Researcher: How does an antibody grip a mostly helical site where charged side chains surround a small hydrophobic patch? The target is a DUF2726 domain-containing protein.

Target sequence: MPLGCLASLFGLRDAPTPASPPSSPPPAEKRVPDSLPVAARRYFFSADENAFFRALEDALVGTGYRAFPNVRLNDLFTITDPAERGAVLGRLRDKHVDFVIVDAADHFRPLLAIELDGQSHRKAEQQYRDSVKDVIFRSGGLKLLRLPSRRYAVAELRGVLEREGLRGPR

Starting antibody Fv: VH: QITLKESGPTLVKPTQTLTLTCTVSGFSLFLPPVNWIRQPPGKALEWLGVIFPNGYTNYNAAFMSRLTITKDNSKNQVVLTMNNMDPVDTATYYCARKTDNDDSFALAYWGQGTLVTVSS VL: DIQMTQSPSSLSASVGDRVTITCKASQDIDDDLAWYQQKPGKAPKLLIYDASTRYTGVPDRFSGSGYGTDFTFTISSLQPEDIATYFCQQNDVFPFTFGQGTKLEIK

Predicted starting complex, target first:
């Protein structure tokens, strides 16, 4: 005996929640919509990032090191105090570093992070985000190298990396 | 619960150096930026400067030649040092912190302030 | 430095009145504007941030609007406890700067 016959007659099956007062936003719907307003980016890198990454890859030929782009800080650091997990995790998840150099011969261990700095603004938000990034890397024991966003010759970049303690080509 | 409290001398003679300490509590492992602001009696608020979590500072150019902000994370203290005080520097001095919203720099948390009088 | 020009400098109104205060920035500051209430002998209290967002615990009668250079703060129905000086402040770029204030009195 189906119990739903009377409900469909009055539209009472899964009755919608009554409309809330307009003074607050309604609760977010938990189901995934049929479509979202998104499209694939045409290019992964900006022009400067593309040139830098090509030069960086060339500088690492023969070293046993590799470069990874657009690495989330959550993939580089772990949280050591469970009591602070919520606050710290949010900051790790919403920040990236432009490149990470890893040792492919040692389980891709991170050795050095690189940030390409464009024209700095006096904007409070940018200074704060940069300062938090600095604290994260300093606390986690991975060096962050900040470089101006410009063209680099491969030999120039090899010199920069050697000054940071990375071995040259074998 | 987040609190800030200013402490230090309330009377300073002209040419002397003022040192004020802001003691903070209720923060997590990140110390948000801490700002110093002053208010001369009956006048508008003046932003003096800020110290960021990484220790970098930004100072109001009008004061930067005689202003230093430092911090000691182990003591939860932010210290304002202002050299060569003058009677026109008589003001209530506040330390203040931004909202918990990372996108906003509005000053949600203020110390009670301390009045510093500069006179002979 | 970005100058914040606030008007009027003082204002008298009756309980229940709608009160409006304006703030103009000398440069575009997007929505990075805050409104503060300060009572005599007290530290400022944050009321509105990001031009229009009420801070936690702030009554609904307080509101803000604007974007770019022109901003408005409104008390929809003035209450006796709203006697204070009100300041706008830009927090887009350093140095942060404040308006001169609007002293609000009850008739």
């Amino acid at each position: 005996m189906p119990l739903g016959c009377l409900a469909s007659l009055f539209g009472l099956r899964d009755a919608p929640t009554p409309a809330s007062p307009p003074s607050s936003p309604p609760p977010a719907e938990k189901r995934v919509p049929d479509s979202l307003p998104v499209a694939a980016r045409r290019y992964f890198f900006s022009a400067d990032e593309n040139a830098f990454f090509r030069a960086l890859e060339d500088a690492l030929v023969g070293t046993g090191y590799r470069a990874f782009p657009n690495v989330r800080l959550n993939d580089l650091f772990t949280i050591t105090d469970p009591a602070e997990r919520g606050a710290v995790l949010g900051r790790l998840r919403d920040k990236h570093v432009d490149f990470v150099i890893v040792d492919a011969a040692d389980h891709f261990r991170p050795l050095l992070a690189i940030e390409l700095d464009g024209q700095s603004h006096r904007k409070a938000e940018q200074q704060y985000r940069d300062s938090v990034k600095d604290v994260i890397f300093r606390s986690g024991g991975l060096k962050l190298l900040r470089l101006p966003s410009r063209r680099y010759a491969v030999a120039e970049l090899r010199g920069v990396l050697e000054r940071e303690g990375l071995r040259g080509p074998r | 619960q987040i609190t800030l409290k200013e402490s230090g001398p309330t009377l300073v003679k002209p040419t002397q150096t003022l040192t004020l300490t802001c003691t903070v509590s209720g923060f997590s492992l990140f110390l948000p930026p801490v700002n110093w602001i002053r208010q001369p009696p009956g006048k508008a608020l003046e932003w003096l400067g800020v110290i960021f979590p990484n220790g970098y500072t930004n100072y109001n150019a009008a004061f930067m030649s005689r202003l230093t902000i430092t911090k000691d994370n182990s003591k939860n203290q932010v210290v304002l040092t202002m050299n060569n005080m003058d009677p026109v520097d008589t003001a209530t001095y506040y330390c203040a912190r931004k909202t918990d919203n990372d996108d906003s720099f509005a000053l949600a948390y203020w110390g009670q302030g301390t009045l510093v009088t500069v006179s002979s | 430095d970005i100058q914040m020009t606030q008007s009027p400098s003082s204002l008298s109104a009756s309980v229940g009145d709608r009160v409006t205060i304006t703030c103009k920035a000398s440069q575009d500051i997007d929505d990075d504007l805050a409104w503060y209430q300060q009572k005599p002998g007290k530290a400022p209290k944050l009321l509105i941030y990001d031009a229009s967002t009420r801070y936690t615990g702030v009554p609904d009668r307080f509101s803000g609007s604007g974007y770019g250079t022109d901003f408005t703060f409104t008390i929809s129905s003035l209450q006796p406890e709203d006697i204070a000086t009100y300041f706008c402040q830009q927090n887009d770029v350093f140095p942060f700067t404040f308006g001169q204030g609007t002293k609000l009195e009850i008739k």

Modeller: It has to cover the patch while accommodating the charges. All structures and binding effects here come from computation, not measurement. Numbering is sequential along each chain, and residues without a heavy-chain or light-chain label are the target's. Each mutant is built on, and compared with, the working design, the best so far.

Researcher: Do heavy-chain F52I and G55I with light-chain V93I damage the interface?

Modeller: No, binding likely holds. Heavy-chain F52 lies against Q127, Y128 and S131, while isoleucine reaches only S131. New packing on V132 nearby may compensate.

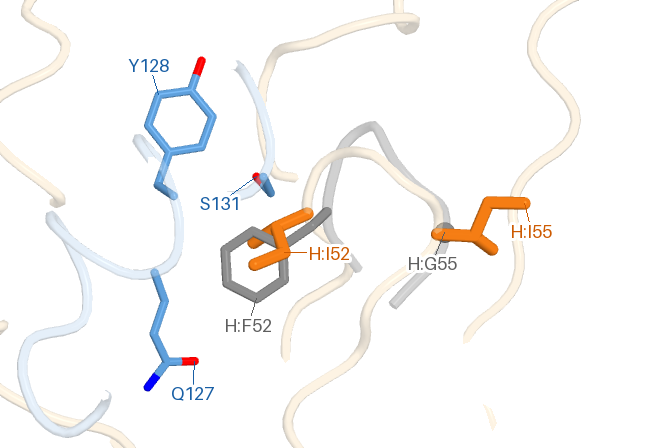
Heavy-chain F52I and G55I near Q127, Y128 and S131, with old side chains gray, new ones orange and target residues blue. In every panel, a dashed line is a polar contact in that particular model; the discussion ignores those that don't recur across predictions.

Researcher: Do heavy-chain L29N and F30L with light-chain D92Y favour or disfavour binding?

Modeller: Neither, as modelled. Light-chain Y92 gives up a salt bridge to K123 but keeps the packing and the backbone hydrogen bond to A124. Heavy-chain L30 settles against V132 and V135.

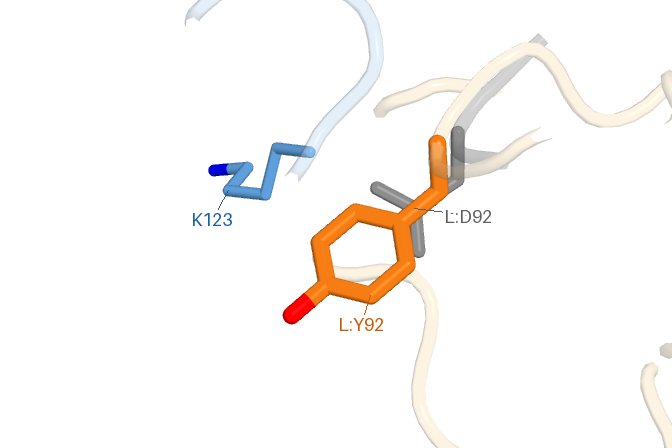
Light-chain D92Y beside target K123.

Researcher: Do heavy-chain P53G and N54L impair binding?

Modeller: No, predicted binding is intact. The proline's contact with Y128 and the asparagine's hydrogen bond to D134 disappear, perhaps offset by leucine resting against D134, V135 and R138.

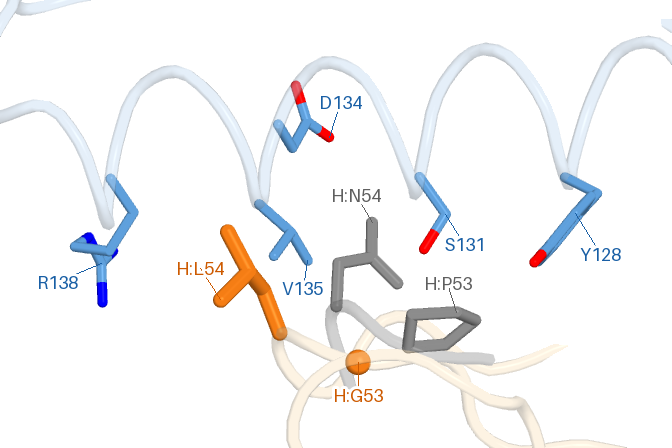
Heavy-chain P53G and N54L with target Y128, D134, V135 and R138.

Researcher: Can you tell me whether light-chain D30L damages the interface?

Modeller: Binding is expected to hold. The aspartate's salt bridge to K123 goes and leucine finds no lasting partner, so that bridge seems dispensable.

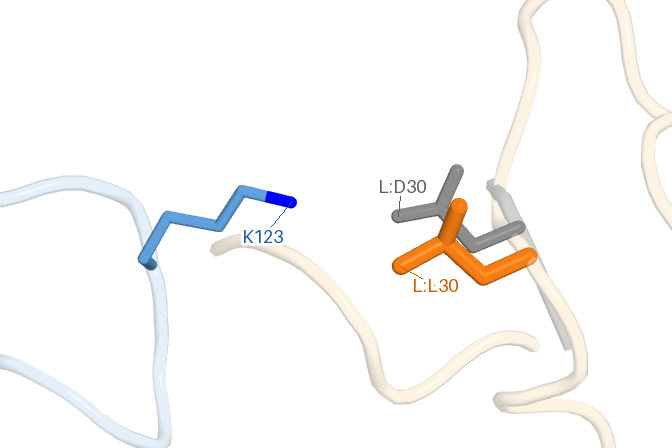
Light-chain D30L beside target K123.

Researcher: Comment on whether heavy-chain P32Y favours binding.

Modeller: It favours predicted binding and joins the working design. Proline makes no steady contact from this CDR-H1 position, whereas the longer, polar tyrosine hydrogen-bonds to R91. Heavy-chain P53 and K98 also gain packing, so the benefit may be partly indirect.

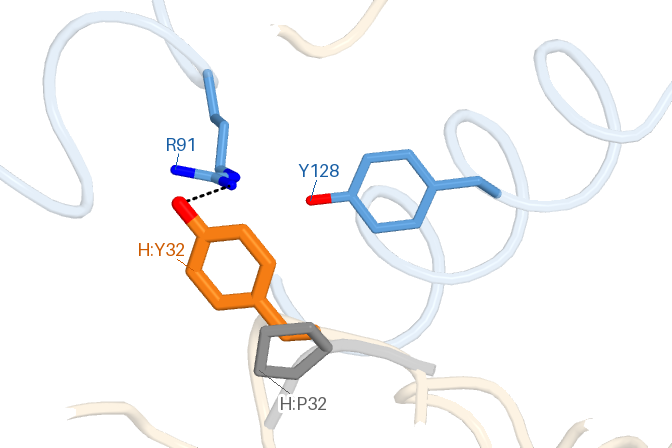
Heavy-chain P32Y with target R91 and Y128.

Researcher: Do heavy-chain P33M, Y56K and D102E impair binding?

Modeller: No, they improve computed binding, and all three carry forward. Methionine keeps the contact with Y128, and lysine only grazes D134. Glutamate, like aspartate, bridges R91 and K95, though it sits near acidic D94. These contacts don't explain the gain.

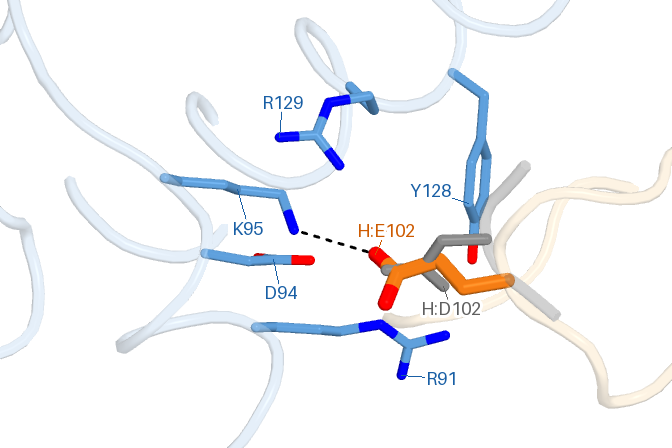
Heavy-chain D102E among target R91, D94 and K95.

Researcher: Would heavy-chain Y32H with light-chain D92K damage the interface?

Modeller: Yes, binding is predicted to suffer. Light-chain K92 puts a positive charge beside K123, where aspartate forms a salt bridge. Since tyrosine is tolerated there, repulsion is a likelier cause than the missing bridge, although the histidine may contribute.

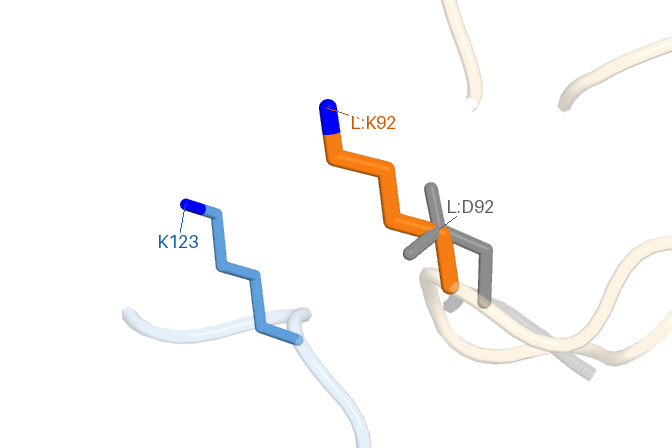
Light-chain D92K beside target K123.

Researcher: Do heavy-chain N54D and light-chain F96M favour or disfavour binding?

Modeller: They disfavour it in the model. Asparagine's hydrogen bond to D134 gives way to two neighbouring acids, and methionine loses the ring's contact with A124. Either could be responsible.

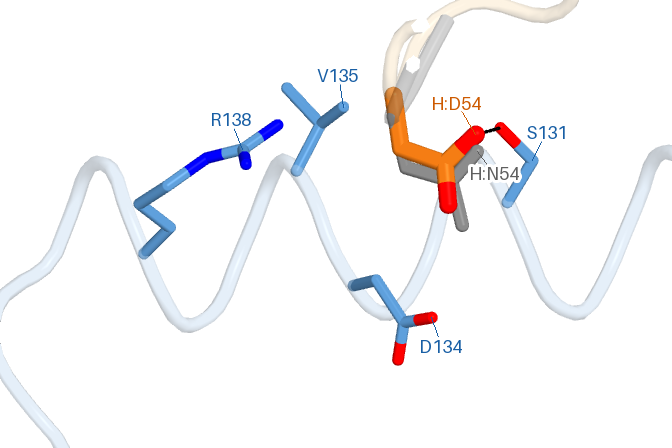
Heavy-chain N54D with target S131, D134 and R138.

Researcher: Do heavy-chain L31I, F52G and E102Q impair binding?

Modeller: Yes, predicted binding is severely impaired. The original residues pack on R91, cover Q127, Y128 and S131, and pair with R91 and K95. Disturbing them together may be too much, but the mutant cannot be placed reliably, so its contacts are unknown.

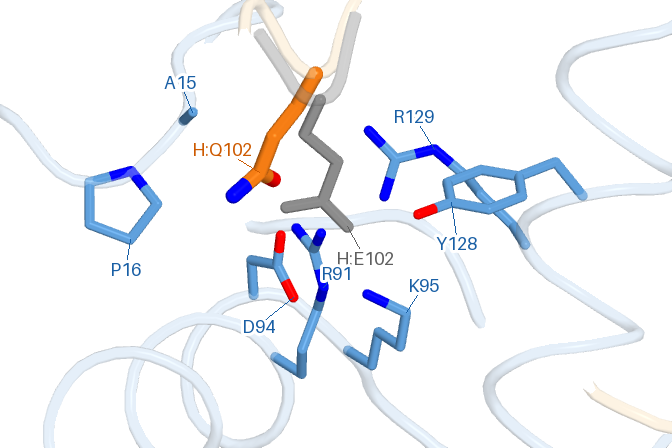
Heavy-chain E102Q with target R91, D94 and K95.

Researcher: Do heavy-chain F30I and light-chain F94R damage the interface?

Modeller: Yes, binding is expected to suffer greatly. Isoleucine preserves the contact with V135. Arginine trades packing on Q127 for a hydrogen bond, while heavy-chain N58 loses its own bond to Q127. Positive charge near R122 and K123 may be costly, but neither mutation is tested alone.

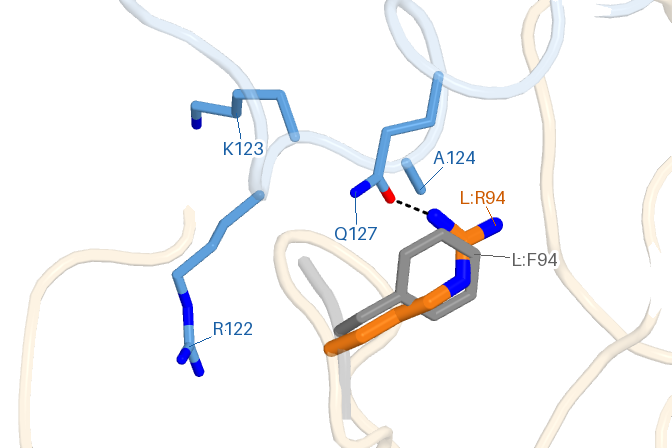
Light-chain F94R with target R122, K123, A124 and Q127.

Researcher: Are heavy-chain F52M and N54S favourable or unfavourable?

Modeller: Neither, by prediction. Methionine covers the same residues as phenylalanine. Serine keeps the hydrogen bonds to S131 and lets go of D134 and R138 without introducing a charge.

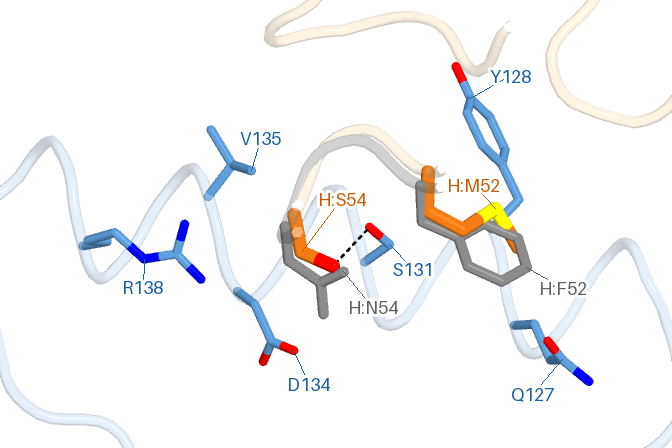
Heavy-chain F52M and N54S with target Q127, Y128, S131 and D134.

Researcher: Do heavy-chain Y32F and F105D with light-chain N91S impair binding?

Modeller: No, modelled binding is left intact. Heavy-chain D105 loses the ring's packing on E125 and Y128 but hydrogen-bonds to the E125 backbone, while heavy-chain D103 gains a bridge to R129. The hydroxyl of heavy-chain Y32 appears unnecessary in this combination.

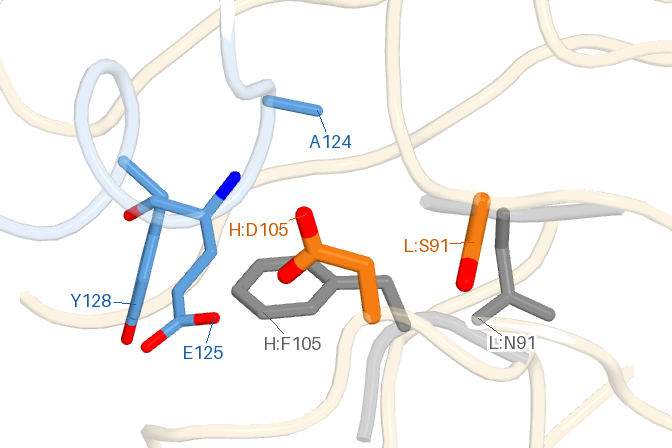
Heavy-chain F105D and light-chain N91S with target A124, E125 and Y128.

Researcher: Does heavy-chain F52S damage the interface?

Modeller: No, binding is predicted to hold. Serine merely brushes S131, where phenylalanine also covers Q127 and Y128. The ring apparently contributes less than its contacts suggest.

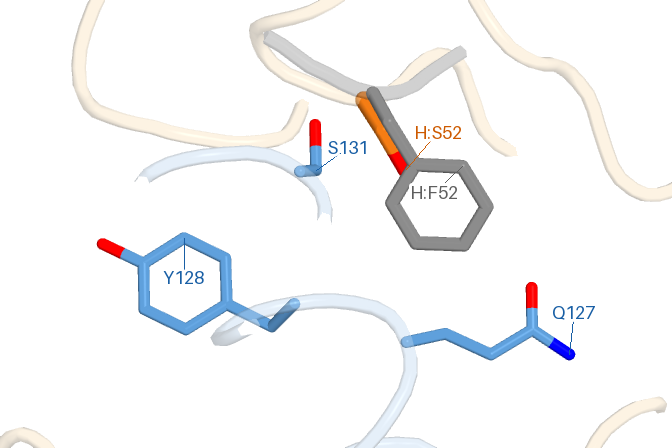
Heavy-chain F52S with target Q127, Y128 and S131.

Researcher: Comment on whether heavy-chain F30L and F105K favour binding.

Modeller: They favour computed binding, and both enter the working design. Leucine stays against V135, while lysine exchanges packing on A124 and Y128 for a salt bridge with E125. Matching that acid is a plausible benefit, though the two mutations' effects aren't separated.

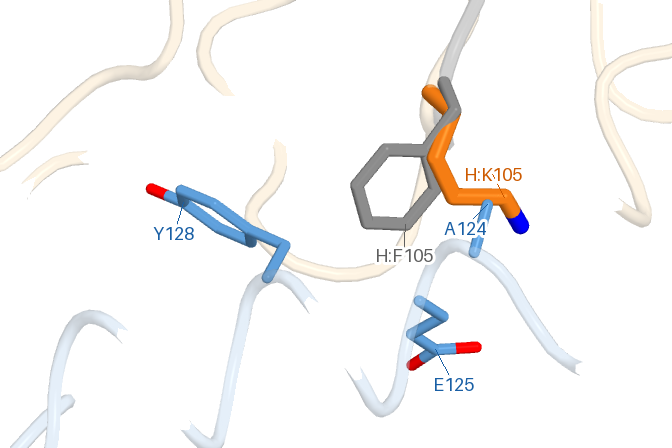
Heavy-chain F105K with target A124, E125 and Y128.

Researcher: Do heavy-chain K105N and light-chain N91W impair binding?

Modeller: No, expected binding is about the same. The E125 bridge disappears, and tryptophan only skims A124. Either that bridge is not essential, or a new one between light-chain D32 and K123 compensates.

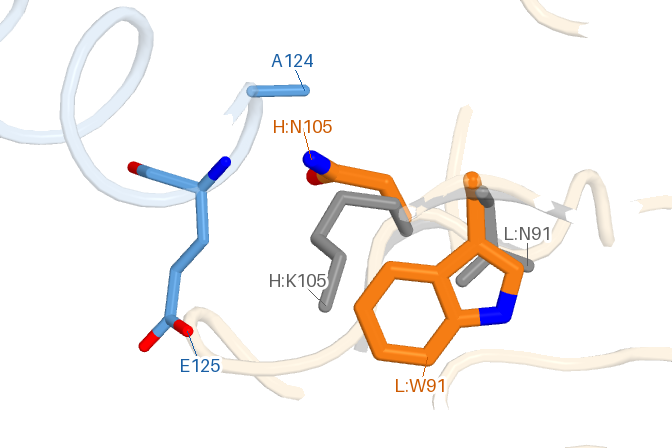
Heavy-chain K105N and light-chain N91W with target A124 and E125.

Researcher: Which design ranks best overall?

Modeller: The one carrying heavy-chain F30L, P32Y, P33M, Y56K, D102E and F105K, which is predicted to be far better than the start.

Its sequence: VH: QITLKESGPTLVKPTQTLTLTCTVSGFSLLLYMVNWIRQPPGKALEWLGVIFPNGKTNYNAAFMSRLTITKDNSKNQVVLTMNNMDPVDTATYYCARKTDNEDSKALAYWGQGTLVTVSS VL: DIQMTQSPSSLSASVGDRVTITCKASQDIDDDLAWYQQKPGKAPKLLIYDASTRYTGVPDRFSGSGYGTDFTFTISSLQPEDIATYFCQQNDVFPFTFGQGTKLEIK

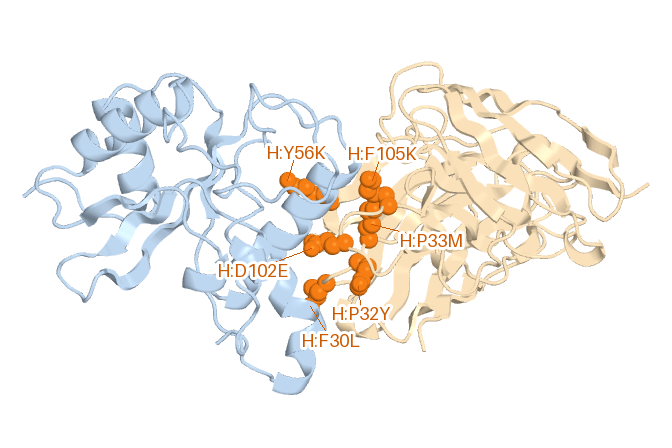
The final complex, with the target pale blue, the binder pale orange and side chains that differ from the start as orange spheres.

Researcher: What does this target want from a binder?

Modeller: The predictions favour hydrophobic cover bordered by matching charges. Heavy-chain L30, M33 and P53 cover the patch formed by Y128, V132 and V135, and light-chain F94 and F96 lie against A124. An acid at heavy-chain 102 pairs with R91 and K95, lysine at heavy-chain 105 is one option beside E125, and light-chain D92 meets K123. Tyrosine is preferred to proline at heavy-chain 32, the only gain traced to a single mutation. Heavy-chain 52 and light-chain 30 tolerate losing contacts, and heavy-chain 54 accepts several neutral side chains.

The cautions all come from combined mutations, so they are less certain. The predictions favour keeping positive charge off light-chain 92 and 94, keeping an acid off heavy-chain 54, retaining the rings at light-chain 94 and 96, and not disrupting heavy-chain 31, 52 and 102 together.